# Shaping a minibinder for an Alsobacter response regulatory protein

The target is a response regulatory domain-containing protein from Alsobacter.

Target sequence, possibly a single domain: MMQHILMVDDDPFMGELAKGFLSGPETEVHGALSGEEAVRAMQSRRFDLVVTDIDMGKLDGLSLIRHIRSSATHASVPVLVVSGRKDLHAIDMARSLGASSFVSKPVNWRLLPYKVRELLTQTEARSVA

Starting binder sequence: MESEAEKELRKLASQIAQAFDDKDPERAREILRELYIYFKRKIKDEKGDDKDEKEKKRYKAYYNVVKNLLNDVDEEEEEQ

Backbone model:
Amino acid sequence: MMQHILMVDDDPFMGELAKGFLSGPETEVHGALSGEEAVRAMQSRRFDLVVTDIDMGKLDGLSLIRHIRSSATHASVPVLVVSGRKDLHAIDMARSLGASSFVSKPVNWRLLPYKVRELLTQTEARSVA
Amino acid sequence: MESEAEKELRKLASQIAQAFDDKDPERAREILRELYIYFKRKIKDEKGDDKDEKEKKRYKAYYNVVKNLLNDVDEEEEEQ
Repeated sequence: MMQHILMVDDDPFMGELAKGFLSGPETEVHGALSGEEAVRAMQSRRFDLVVTDIDMGKLDGLSLIRHIRSSATHASVPVLVVSGRKDLHAIDMARSLGASSFVSKPVNWRLLPYKVRELLTQTEARSVA
Repeated sequence: MESEAEKELRKLASQIAQAFDDKDPERAREILRELYIYFKRKIKDEKGDDKDEKEKKRYKAYYNVVKNLLNDVDEEEEEQ
């Protein structure tokens, strides 16, 4: 069963790392370079997890979380937020908007897949009904 | 608009992930060390211009990711 991850980061280098480290036999990673691109991607297909950087320039990650939680199709999708250590206010805002989990920058690409699998397992358990 | 340097960085990022999947610490270290030196130089060179704190912050983020991955490679070899 193929699971789909949306990785939202305006940095192509980070997006490519995400595709490399998070993809697997049952996991496909889709990149979006902006909040607007992420919104369009969610209109085109369902995702099982959204990973977003909240420091994006135009449509920031906080606005994206708000959009996801008000979405007809993705309101309950797990959202993993990537944030810098000095963004404690942004982390509190993201939590109040409905973020599911957090990782600090710099991202530990060896450990991130374990966190991703944990969140995907929660999604899979809920959809088995 | 993706520059030639950005295309190369994306390619190297993919190769880093593949080297970890392949359990090839020497290949991973080679790529990561080259990037470490490159990013360190880019951070230092930004004093001249300009151009911006945004670019410098970007290269600092890359440097920290690469440094952490180099540490992971070194720890894996000590465990072996």

All structures and binding effects described here are computed predictions, and none has been measured.

## The binder's helices facing target Phe13, Phe21 and Arg110

Q: The starting design is our first reference, and its Asp74, on helix 3, has no steady target contact. Could you tell me whether asparagine in place of Asp74 improves affinity?

A: No, predicted affinity holds steady, and the reference stays. Asn74 finds no partner either, so the charge here probably matters little.

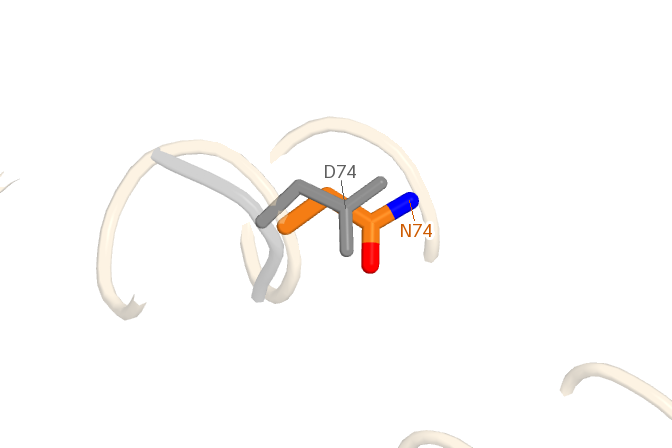
Asparagine in place of Asp74, with no target residue near enough to draw; close-ups show the old side chain gray, the new one orange and target residues blue. Throughout, dashed lines are the polar contacts of just the one model drawn; the description keeps to bonds found in a majority of the models.

Q: Binder Phe20, on helix 1, rests against target Phe21 and Arg110. What happens to binding with aspartate in place of Phe20?

A: Predicted binding gets far weaker, and the binder cannot be placed reliably. Aspartate might seem a good partner for arginine, but it likely strips away nonpolar packing and leaves a charge beside the target's aromatic ring.

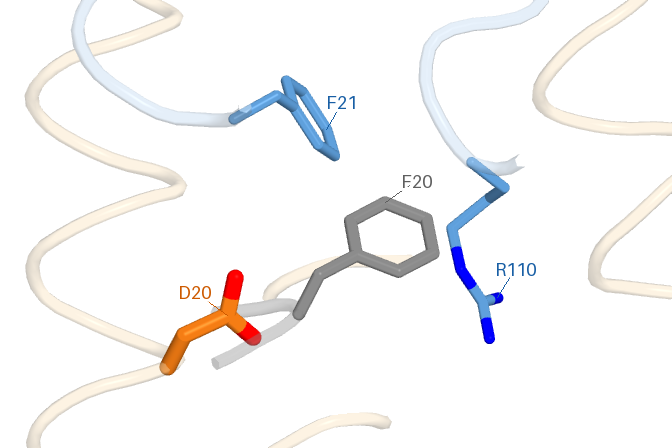
Aspartate in place of Phe20, overlaid on the reference pose, with target Phe21 and Arg110.

Q: Binder Glu2, in a loop, grazes target Pro12. Tyr62, on helix 3, hydrogen-bonds to target Asp11 and also contacts Phe13 and Met14. Would I regret ordering arginine in place of Glu2 and tryptophan in place of Tyr62?

A: Probably; modelled binding gets worse. Arg2 has no steady contact, Trp62 keeps target Asp11 and Phe13 but loses Met14, and binder Asn64 leaves target Pro106. The larger ring may shift helix 3, though neither mutation is tested alone.

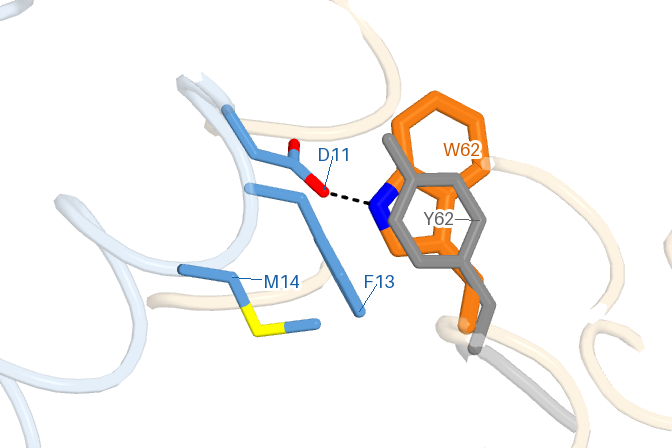
Tryptophan in place of Tyr62, with target Asp11, Phe13 and Met14.

Q: On helix 1, binder Ala13 nestles against target Phe13, Glu16 and Leu17, while Phe20 meets target Phe21 and Arg110. Do tyrosine in place of Ala13 and aspartate in place of Phe20 make a better or a worse binder?

A: A far worse one by prediction, with no trustworthy bound arrangement. Asp20 is already very damaging alone, so we learn only that Tyr13 does not rescue it.

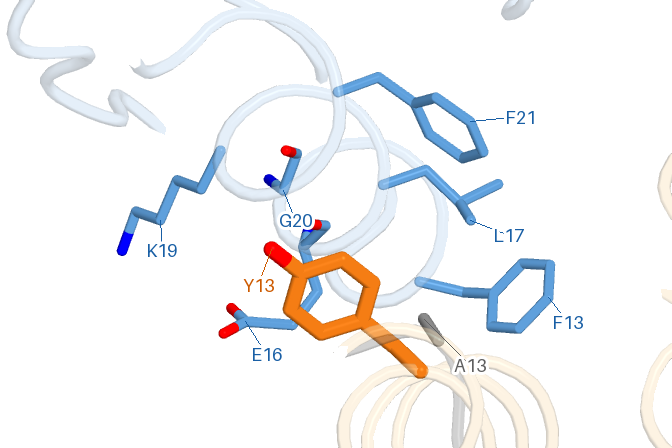
Tyrosine in place of Ala13, overlaid on the reference pose, with target residues including Phe13, Glu16 and Leu17.

## Around target Pro106 and Met14

Q: Binder Asp21, on helix 1, brushes target Gly20, and Asn68, on helix 3, just reaches target Pro106. Would you tell me whether alanine in place of Asp21 and leucine in place of Asn68 improve affinity?

A: Yes, predicted affinity improves greatly, and both mutations enter the new reference. Ala21 has no steady contact, but Leu68 lies against target Pro106 and Asn108, and binder Asp72 gains a hydrogen bond to that asparagine. Leucine plausibly suits the nonpolar proline ring, although this step cannot separate the two mutations.

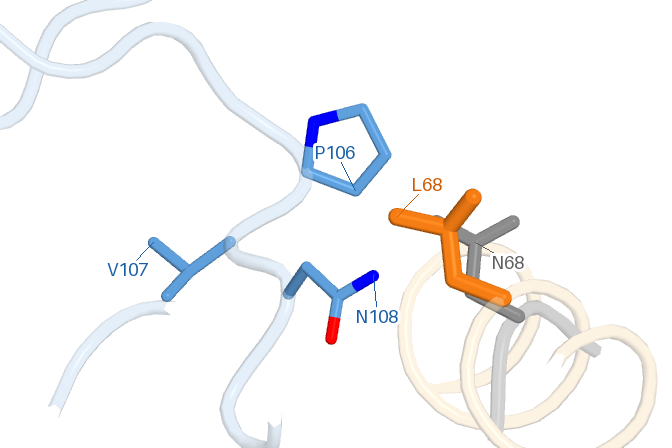
Leucine in place of Asn68, with target Pro106, Val107 and Asn108.

Q: Binder Ala61, on helix 3, lightly touches target Met14. What happens if we go with aspartate in place of Ala61?

A: Nothing much; computed binding is roughly unchanged, so alanine stays. Asp61 touches the methionine just as lightly, suggesting a rim position where a charge can remain in water.

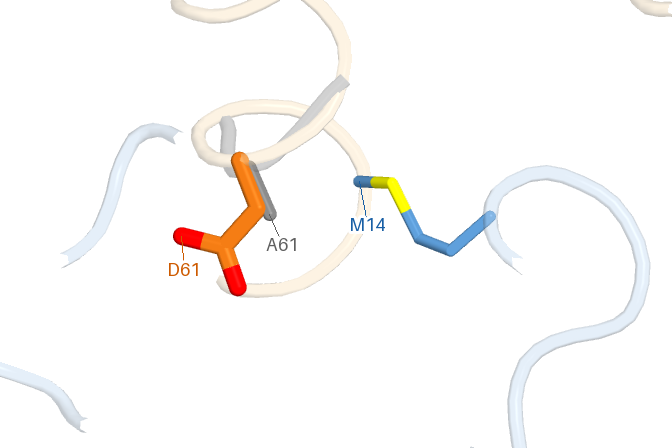
Aspartate in place of Ala61, with target Met14.

Q: Binder Ser14, on helix 1, skims target Glu16, while Leu69, on helix 3, leans on target Phe21. Would I regret ordering alanine in place of Ser14 and tryptophan in place of Leu69?

A: Probably; predicted binding is far worse, and no dependable docking emerges. Tryptophan may be too bulky for the leucine's space, but a cost from Ala14 cannot be excluded.

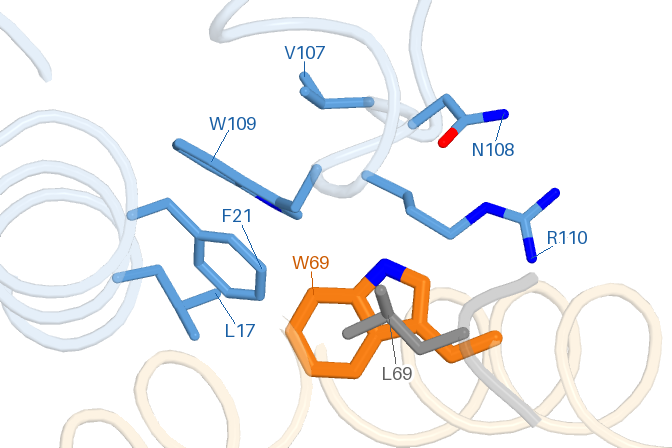
Tryptophan in place of Leu69, with target residues including Leu17, Phe21, Trp109 and Arg110.

Q: Binder Lys54, on helix 3, makes no lasting target contact. Could you assess whether histidine in place of Lys54 gives a better or a worse binder?

A: Neither; it is predicted to be comparable, and the reference stands. His54 also stays clear of the target, which probably explains the indifference.

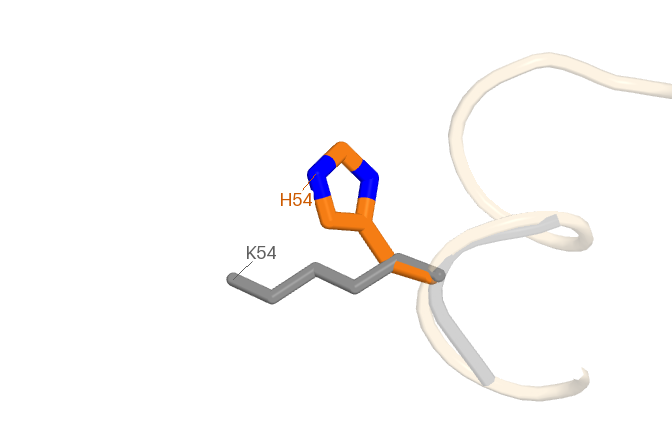
Histidine in place of Lys54, with no target residue close enough to show.

Q: On helix 3, binder Ala61 grazes target Met14, and Val65 sits against the same methionine. May I ask whether lysine in place of Ala61 and isoleucine in place of Val65 improve affinity?

A: No, predicted affinity drops. Lys61 forms a salt bridge with target Asp11 and both new side chains contact target Met14, while binder Leu69 loses target Phe21. Added bulk may nudge the helix, but the contacts do not settle the cause. A new salt bridge evidently guarantees no gain.

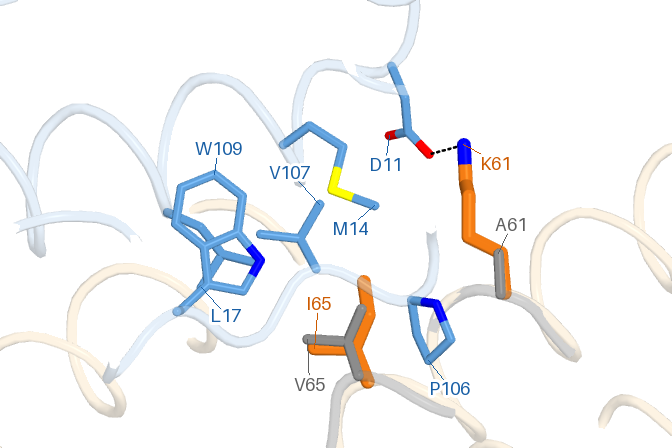
Isoleucine in place of Val65 and lysine in place of Ala61, with target residues including Asp11, Met14 and Pro106.

## The patch around target Phe21

Q: On helix 1, binder Ile16 and Phe20 both contact target Phe21, and Phe20 also reaches target Arg110. What happens with phenylalanine in place of Ile16 and valine in place of Phe20?

A: Modelled binding becomes far weaker, and the binder's placement is uncertain. An aromatic ring one turn earlier seems unable to stand in for Phe20, though either mutation could contribute.

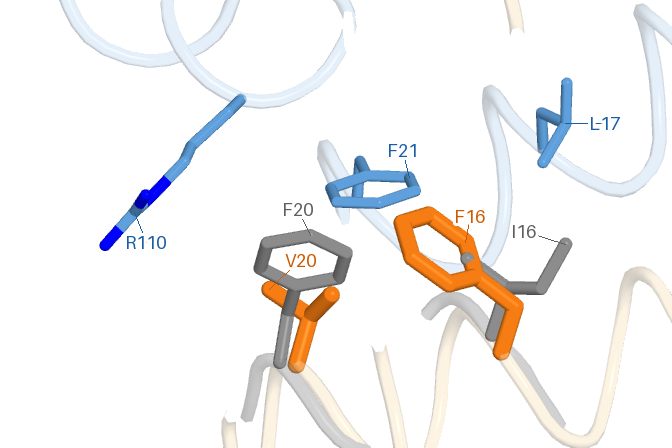
Valine in place of Phe20 and phenylalanine in place of Ile16, overlaid on the reference pose, with target Leu17, Phe21 and Arg110.

Q: Binder Phe20 meets target Phe21 and Arg110, while Leu68 covers target Pro106 and Asn108. Would I be sorry to order tyrosine in place of Phe20 and asparagine in place of Leu68?

A: Probably; binding is expected to be far worse. Tyr20 keeps both partners, but Asn68 only grazes target Pro106, and binder Leu69 loses target Phe21. This supports a role for Leu68 in the earlier gain, although tyrosine's hydroxyl may carry its own cost.

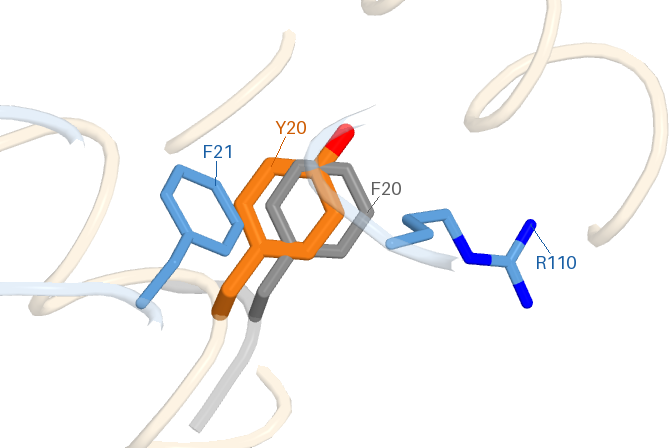
Tyrosine in place of Phe20, with target Phe21 and Arg110.

## Target Asp11 and the helix that follows it

Q: Binder Arg58, on helix 3, makes only glancing contact with target Asp11. Could I trouble you to judge whether isoleucine in place of Arg58 makes a better or a worse binder?

A: A far worse binder in the prediction, with no convincing bound position. So faint a contact hardly explains the loss. Perhaps arginine's positive charge complements target Asp10 and Asp11 even at a distance.

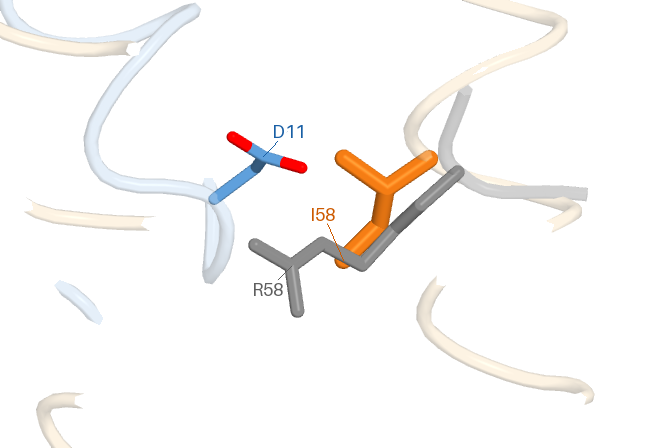
Isoleucine in place of Arg58, overlaid on the reference pose, with target Asp11.

Q: Binder Ala13 fits against target Phe13, Glu16 and Leu17, and Arg58 brushes target Asp11. Could you say whether isoleucine in place of Ala13 and leucine in place of Arg58 improve affinity?

A: No, computed affinity drops sharply, and the complex is again uncertain. Isoleucine may crowd the target helix, but the previous step suggests that losing arginine could be enough.

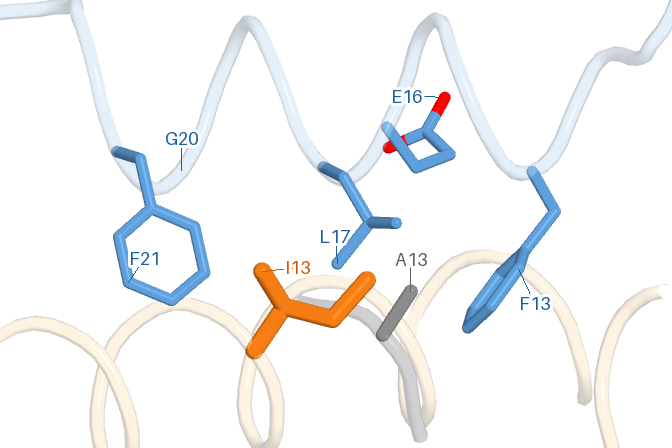
Isoleucine in place of Ala13, with target residues including Phe13, Glu16 and Leu17.

Q: Binder Tyr62 hydrogen-bonds to target Asp11 and lies against it, Phe13 and Met14. What happens to binding with arginine in place of Tyr62?

A: Predicted binding improves, and this becomes the reference. Arg62 forms a salt bridge with target Asp11 and still contacts Phe13, though not Met14. Binder Arg58 gains a hydrogen bond to the backbone of target Asp10, binder Val66 meets target Phe13, and binder Leu69 trades target Phe21 for Arg110. Arginine likely suits this spot because its tip matches the acidic loop while its stem supplies packing.

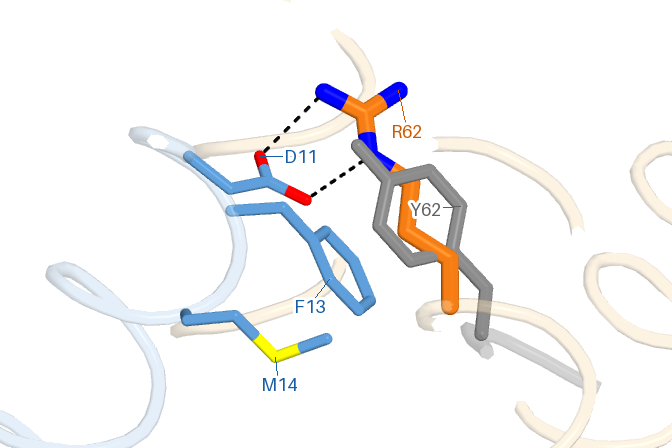
Arginine in place of Tyr62, with target Asp11, Phe13 and Met14.

Q: Binder Ile16 rests on target Phe21. Is valine in place of Ile16 something I'd regret ordering?

A: Not really; predicted binding is about the same, and the reference keeps isoleucine. Val16 still reaches target Phe21 and binder Leu69 regains it, while Arg62 loses its packing against target Asp11. A slightly smaller aliphatic side chain appears sufficient.

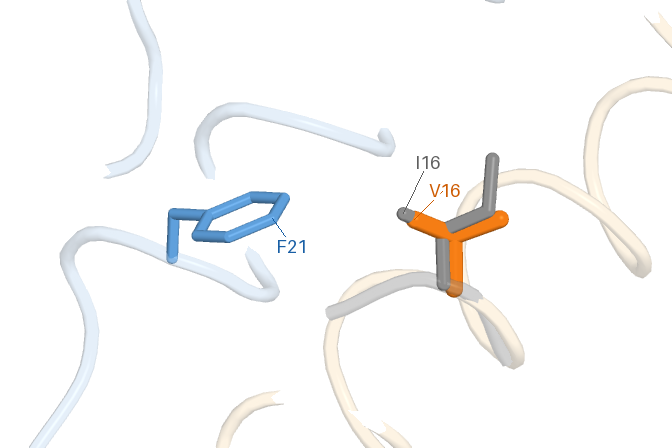
Valine in place of Ile16, with target Phe21.

Q: At that same contact with target Phe21, does phenylalanine in place of Ile16 make a better or a worse binder?

A: A worse one, as modelled, so isoleucine stays. Phe16 keeps the contact, but binder Val66 loses target Phe13. Since valine is tolerated, the ring's extra bulk may be what disturbs the fit.

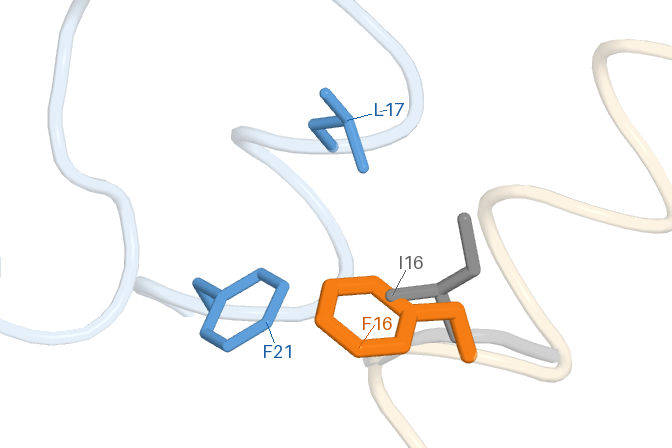
Phenylalanine in place of Ile16, with target Leu17 and Phe21.

## The whole interface

The best design carries alanine in place of Asp21, arginine in place of Tyr62 and leucine in place of Asn68. It is predicted to bind far better than the start, and its interface is modelled with confidence.

Final binder sequence: MESEAEKELRKLASQIAQAFADKDPERAREILRELYIYFKRKIKDEKGDDKDEKEKKRYKARYNVVKLLLNDVDEEEEEQ

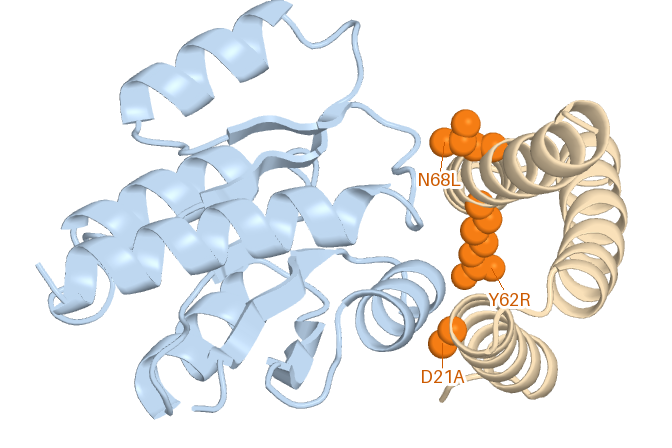
The final complex, with the target pale blue, the binder pale orange and side chains that differ from the start as orange spheres.

The predictions favor nonpolar packing bordered by complementary charges. Binder Phe20 and a modest aliphatic residue at 16, isoleucine or valine, cover target Phe21. Leucine at binder position 68 appears to suit target Pro106, though it is never changed alone. Arginines at binder positions 58 and 62 are favored beside target Asp10 and Asp11.

Other modelled contacts are not tested individually. Binder Ala13, Leu35, Phe39 and Val66 surround target Phe13, and binder Val65 meets target Met14 and Pro106. Salt bridges join binder Arg10 to target Glu16, and binder Glu76 to target Arg110.

On the binder, the predictions argue against aspartate at 20, phenylalanine at 16 and a nonpolar replacement for Arg58. Paired mutations suggest, less firmly, avoiding extra bulk at 13, 65 and 69, and tryptophan at 62. The single mutations at 54, 61 and 74, which have little or no target contact, leave predicted binding about the same.